# A minibinder against a sponge BAG1: review of the interface

The binder covers a patch of strands and loops on BAG family molecular chaperone regulator 1 from Amphimedon queenslandica. The strands present hydrophobic side chains, while the neighbouring loops are rich in glycine, lysine and arginine.

Target sequence: MSNSINIHVSHGSKVEDILLEDPDSTSIGDLKAIIHEKFGVPIEAQKLIFKGKTLRKEDELVSEAGIKNNSKIMLLGRKTDPAQDECLKKLDNISESTNTIERKIKKVEQELEGIEKGFLLSELVSESCDKLRKQSLSCNENLMKNLEELDTIVPSATETLVRGKRKTLVVHIQSLMVLTDKLTDRIATASTK

Starting binder, 63 residues: SVYLRQMAEKAAMLPRSRRRLAELRRAGAKSEEAQKDLRDTEQRVVDLPDIIATLAEYWPESQ

Structure prediction before any mutation:
Amino acid sequence: MSNSINIHVSHGSKVEDILLEDPDSTSIGDLKAIIHEKFGVPIEAQKLIFKGKTLRKEDELVSEAGIKNNSKIMLLGRKTDPAQDECLKKLDNISESTNTIERKIKKVEQELEGIEKGFLLSELVSESCDKLRKQSLSCNENLMKNLEELDTIVPSATETLVRGKRKTLVVHIQSLMVLTDKLTDRIATASTK
Amino acid sequence: SVYLRQMAEKAAMLPRSRRRLAELRRAGAKSEEAQKDLRDTEQRVVDLPDIIATLAEYWPESQ
Repeated sequence: MSNSINIHVSHGSKVEDILLEDPDSTSIGDLKAIIHEKFGVPIEAQKLIFKGKTLRKEDELVSEAGIKNNSKIMLLGRKTDPAQDECLKKLDNISESTNTIERKIKKVEQELEGIEKGFLLSELVSESCDKLRKQSLSCNENLMKNLEELDTIVPSATETLVRGKRKTLVVHIQSLMVLTDKLTDRIATASTK
Repeated sequence: SVYLRQMAEKAAMLPRSRRRLAELRRAGAKSEEAQKDLRDTEQRVVDLPDIIATLAEYWPESQ
């Protein structure tokens, strides 16, 4: 004899009926896996809302959570979108590249501060400043390449997550380019001493 | 639309749950059934603000 129940899961305006064949042996984790298949929302992104509670105990059984035939569950979470996921992956790669460049800029700034404070022998200053100048110009070049790569990412008008992350990264890169311009001027000044 | 309706439903549920929690604490949870009701109500009061905030994140995207 079947022990099955039907539950109604909503995700925005989309409502799906889910048959659970044995609620006494189906965990909340198992339910999340079924919902992943039906709605395309990654398990780690799901919030399942039942009677004003978030179902957090993945090992709890559906029956133990009080879920019965015709129970209504609200799903919150963004489903996977391959085009959006590709954009997010590109943004993450550019962000990591930018962070690497930022670390190089900070190293240049740190070495320059030592020169400005007179910690380097005067006969070595010109050579060290030339090295720092080349490193600063390289950082600026790589920042420009990152901006150019960002231009290839064209989010749709409704992709607010991609658009927001792109904007944040543009602002970050531009701030680093301002910093490298100031470092170039400071290096030139230090070189004439 | 759908997220605004869901926010309104949860926003109405929160004060009812707070009142129910106060009632259950005042009466004392003597039976297993009353203890479960108390725990469920406590969890609902904790969860509803987070649920409403999550729904609010989705509402601008649905406009």

The hydrophobic patch comprises target I49, M74 and L76, bordered by target K47, R78 and the K51–R56 loop. Binder helix 2 lies across this surface, while helix 1 reaches target G12, S13 and M74. All structures and outcomes here are a model's predictions, plausible but not confirmed by experiment. Each round mutates the parent, meaning the best design so far.

## Helix 2 and the central surface

Round 1 makes R44Y, replacing an arginine that hydrogen-bonds to the backbone of target K51 and rests against target G52. Predicted affinity is much lower. The variant cannot be placed reliably on the target, so the cause is uncertain, though a rigid ring may be unable to reach the backbone as arginine does.

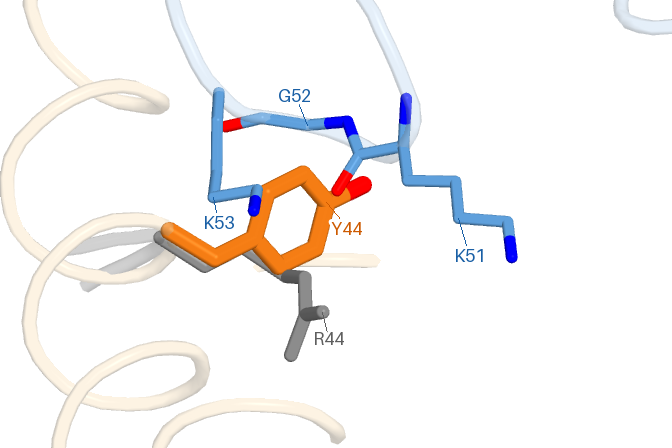
R44Y overlaid on the parent's pose near target K51, G52 and K53, with the old side chain gray, the new one orange and target residues blue. Throughout, dashed lines are the polar contacts of just the one model drawn; the discussion ignores those that don't recur across predictions.

Round 2 changes the same arginine with R44Q. The variant scores about level with the parent, which is retained. Glutamine keeps the bond to the target K51 backbone and leans on target K53 instead of G52, suggesting that the hydrogen bond matters more than the positive charge.

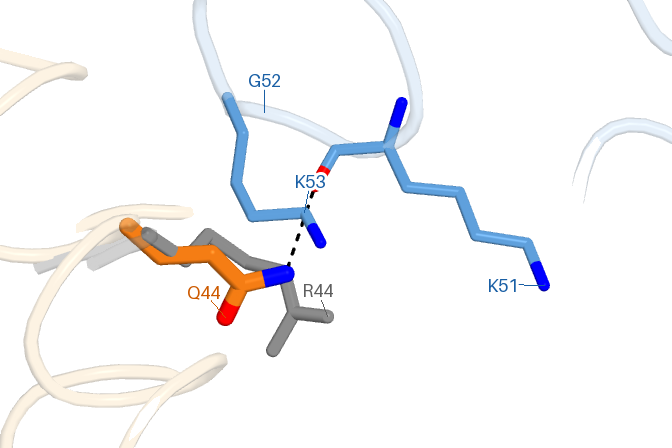
R44Q beside target K51, G52 and K53.

In round 3, L48N/D50N replaces a leucine touching target G52 and an aspartate salt-bridged to target K47. This is a far poorer predicted binder, with no dependable bound arrangement. Losing either the hydrophobic side chain or the charge pair could be responsible.

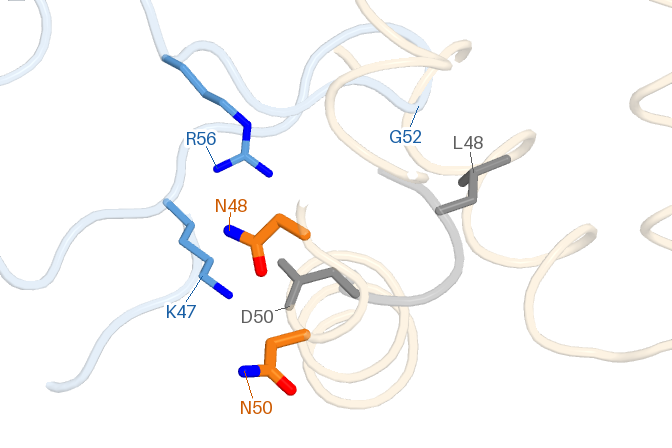
L48N/D50N overlaid on the parent's pose, with target K47, G52 and R56.

Round 4 tests E33A, at a helix 2 position with no lasting target contact. Predicted affinity is essentially unchanged, and the mutation is not kept. The alanine also stays clear of the target, which probably explains the indifference.

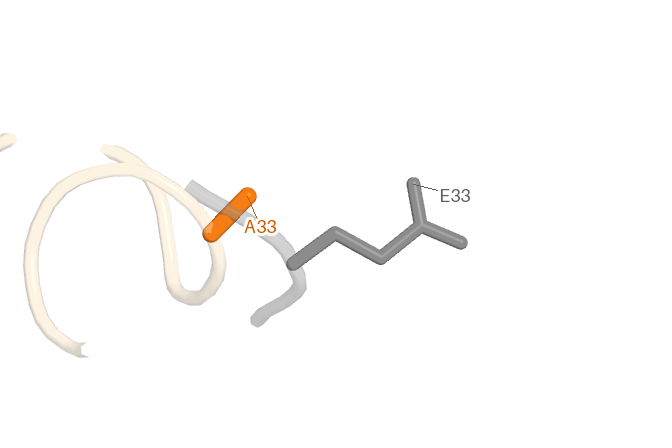
E33A, with no target residue close enough to show.

Round 5, R44L/L55R, alters the arginine bonded to target K51 and a leucine lying on target M74 and L76. It scores far below the parent. The model finds no convincing placement, and either mutation could be at fault: a leucine side chain cannot hydrogen-bond, and arginine brings charge to a hydrophobic patch.

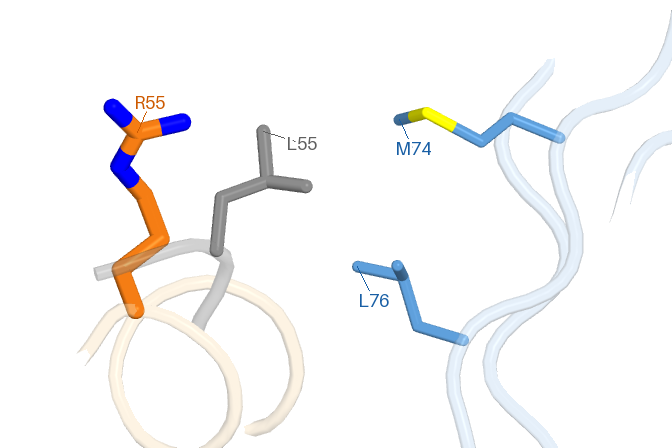
L55R overlaid on the parent's pose beside target M74 and L76.

## The end of helix 2

Round 6 introduces E61L, where the glutamate forms a salt bridge with target R78 and a hydrogen bond with target T160. The variant is expected to bind about as well as the parent and is not adopted. Leucine only grazes target R78, and binder Y58 stops resting on that arginine, so these peripheral contacts appear dispensable.

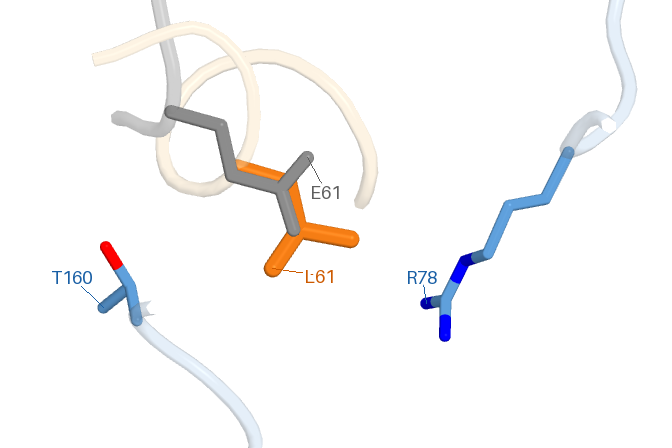
E61L with target R78 and T160.

Round 7 makes P60M at the adjacent proline, which has no persistent contact with the target. Predicted affinity is higher, and this design becomes the parent. Methionine does not engage the target either, and binder Y58 loses its packing against target R78, so contacts do not explain the gain. Removing a proline may steady the end of the helix by restoring a backbone hydrogen-bond donor.

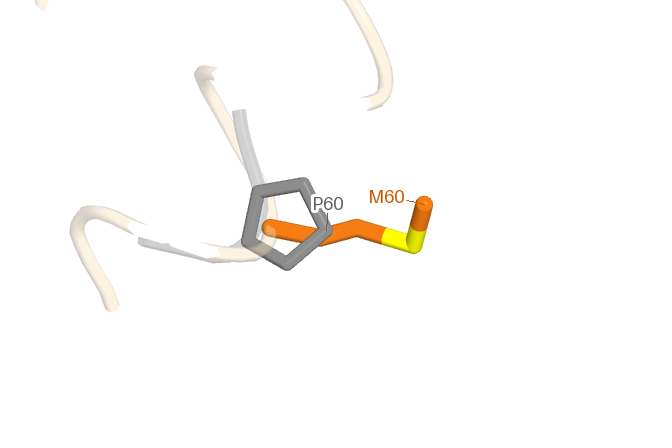
P60M, with no target residue within drawing distance.

## Helix 1 beside the basic loop

Round 8 tests K10M/A22P. Binder K10 only brushes target I49 and M74, and binder A22 makes no regular contact. The result is a better predicted binder, and both mutations join P60M in the parent.

Binder M10 lightly touches target G52 and M74, while binder M13 now settles against target G52. Target K53 gains packing from binder D40, loses it from binder D47, and has the like-charged binder K36 nearby. The helices may sit a little differently over the loop, but neither mutation can be credited alone.

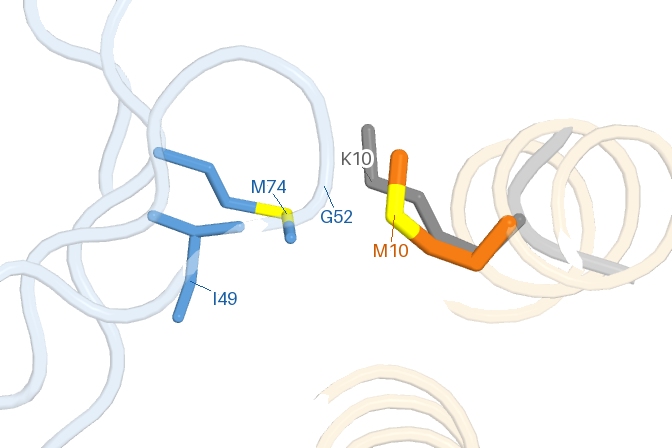
K10M near target I49, G52 and M74.

## Helix 2 along the loop and strands

Round 9, E32A/R44Q, changes a glutamate outside the interface and the arginine that meets target K51 and G52. Predicted affinity hardly moves, so the parent stands. Glutamine again preserves the bond to the target K51 backbone, consistent with round 2, and binder D47 regains its packing against target K53.

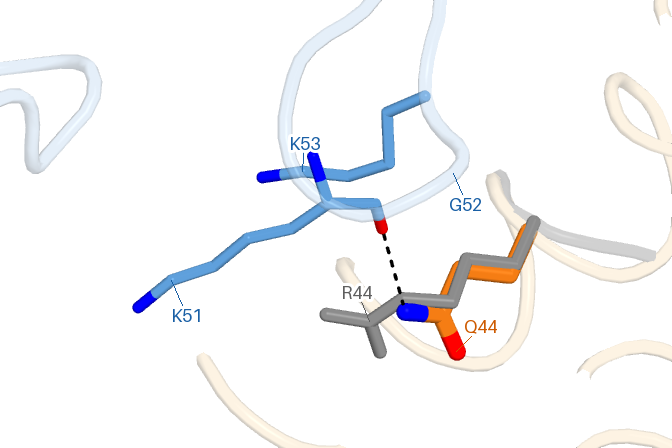
R44Q with target K51, G52 and K53.

Round 10 uses L48F to enlarge the leucine that sits against target G52. The variant is expected to be a weaker binder. Phenylalanine holds no stable target contact, and binder M10 takes over from M13 against target G52. The ring probably fits less well than leucine against this exposed stretch of backbone.

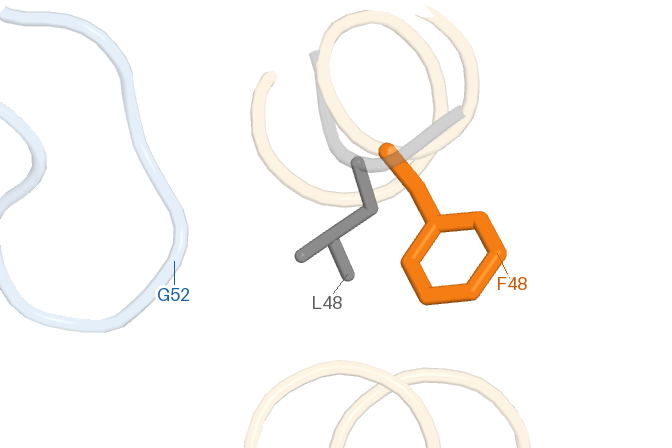
L48F beside target G52.

In round 11, E33A/D37E changes two acidic residues, neither in sustained contact with the target. The design scores on a par with the parent and is set aside. Both replacements remain out of contact, the likely reason they matter so little.

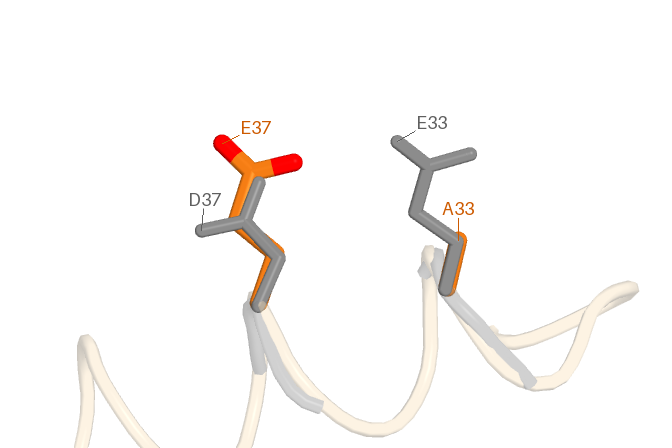
E33A/D37E, with no target residue near enough to draw.

Round 12 makes D40A/L55T. The aspartate lies against target K53 and forms a salt bridge with it, while the leucine covers target M74 and L76. Predicted affinity is far lower.

Both smaller side chains now only skim their partners. Among other shifts, binder R44 lies close to the like charge of target K53, and binder M13 leaves target G52. Poorer charge pairing and thinner hydrophobic cover are both plausible causes, which this round cannot separate.

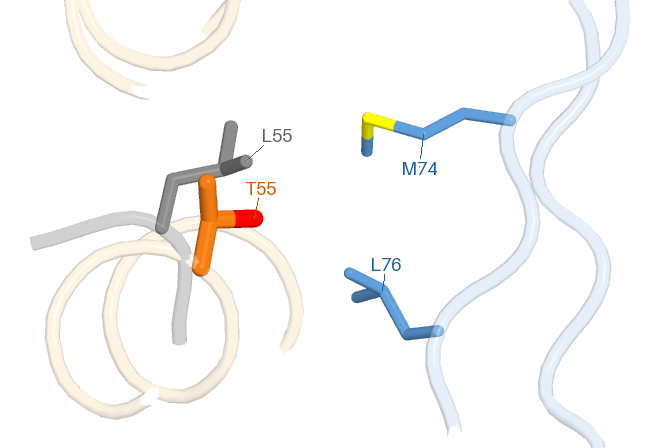
L55T with target M74 and L76.

Round 13, D47G/L48F, changes the leucine on target G52 along with an aspartate that touches target T54, hydrogen-bonds to its backbone and pairs with target R56. It scores far below the parent. Neither new residue keeps hold of the target, although binder M10 gains packing against target G52. Because L48F alone costs less on the same parent, the additional loss probably comes from D47G, which removes polar contacts and may also loosen the helix.

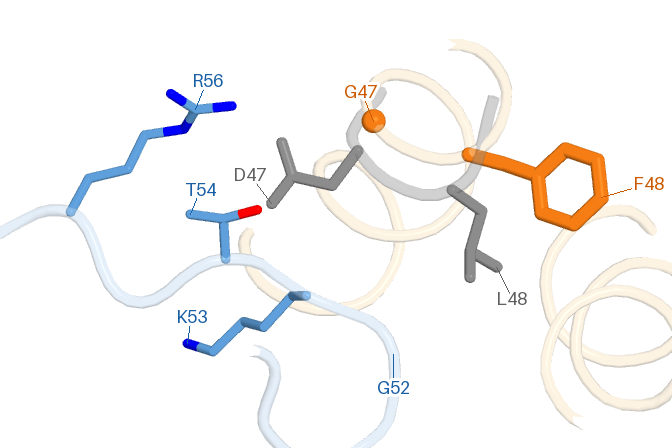
D47G/L48F near target G52, K53, T54 and R56.

Round 14 applies R44Y to the current parent, whose arginine still bonds to target K51 and touches G52. As in round 1, the result is a much poorer predicted binder. Here the tyrosine lies against target G52 and K53 without making the backbone hydrogen bond, and binder D40 loses its packing on target K53. Aromatic contact apparently cannot stand in for that bond.

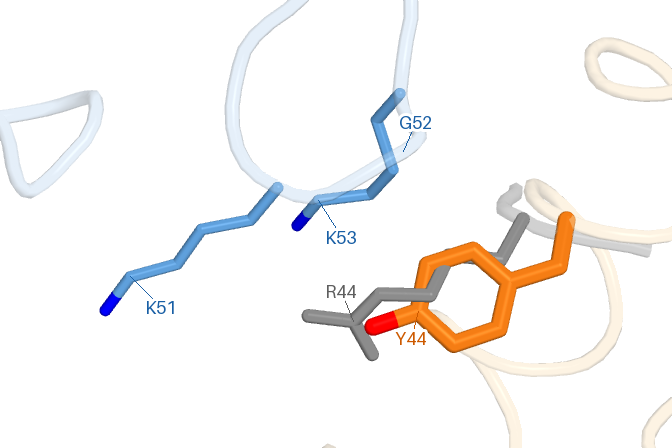
R44Y beside target K51, G52 and K53.

## The start of helix 1

Round 15 tests Y3M, replacing a tyrosine that rests on target G12. The variant scores below the parent. Methionine still touches that glycine, but binder V2 moves from target G12 and S13 to V15, and binder Q6 gains a hydrogen bond to target S10. The flat ring may seat this end of the helix better, though the contacts give no clear verdict.

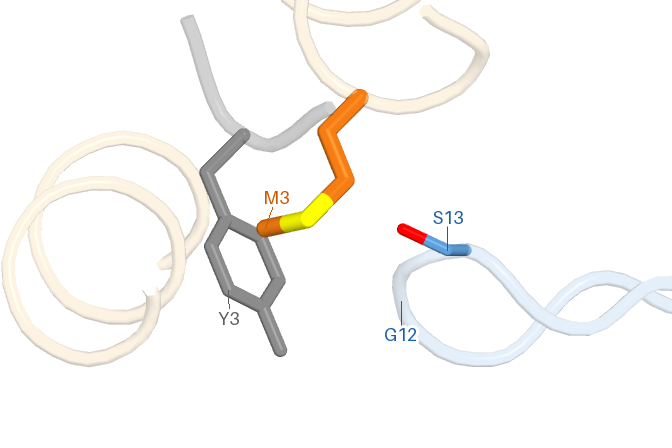
Y3M near target G12 and S13.

## Where the strands meet the basic loop

In round 16, R44E/I51L changes the arginine at target K51 and G52 and an isoleucine lying on target I49. The design is expected to be a much weaker binder, and no trustworthy complex emerges. Glutamate cannot donate a hydrogen bond to a backbone carbonyl, and leucine's different branching may disturb the fit, so either could contribute.

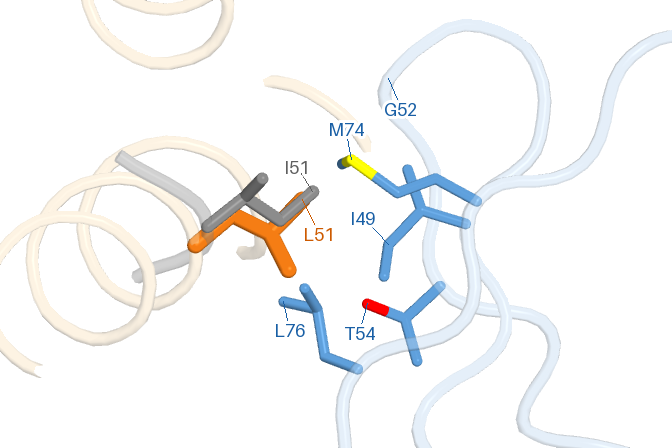
I51L overlaid on the parent's pose, with target I49, G52, T54, M74 and L76.

## The interface as a whole

The best design is the one from round 8, carrying K10M/A22P/P60M, and its predicted affinity is far higher than that of the starting binder.

Final sequence: SVYLRQMAEMAAMLPRSRRRLPELRRAGAKSEEAQKDLRDTEQRVVDLPDIIATLAEYWMESQ

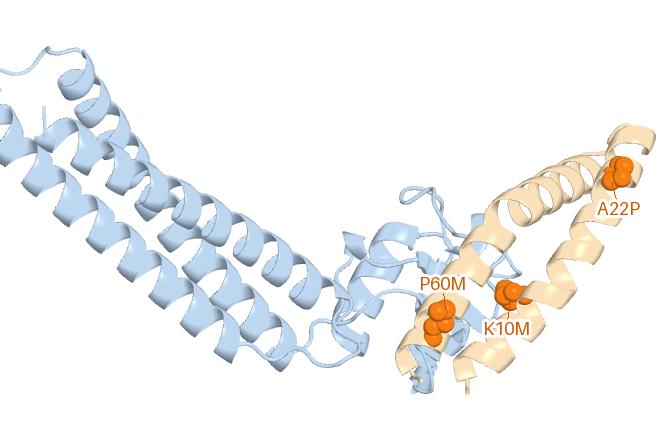
The final complex, with the target pale blue, the binder pale orange and the K10M/A22P/P60M side chains as orange spheres.

The predictions favor keeping the contact face of helix 2 intact, since the gains come from positions with little or no direct contact. Along the target's basic loop, they favor a flexible hydrogen-bond donor, arginine or glutamine, at binder position 44, aspartate at 47 for target T54 and R56, and leucine at 48 against target G52. On helix 1, tyrosine is preferred to methionine at position 3.

The modelled interface also places acidic binder D40 and D50 against target K53 and K47, and hydrophobic binder I51 and L55 over target I49, M74 and L76. These look worth preserving, though each is changed only alongside another mutation. Binder positions 32, 33, 37 and 61 tolerate the replacements tried.

The predictions argue against aromatic rings at binder positions 44 and 48 and glycine at 47. More tentatively, they disfavor removing the acids at 40 and 50 or putting a charged or small polar side chain at 55.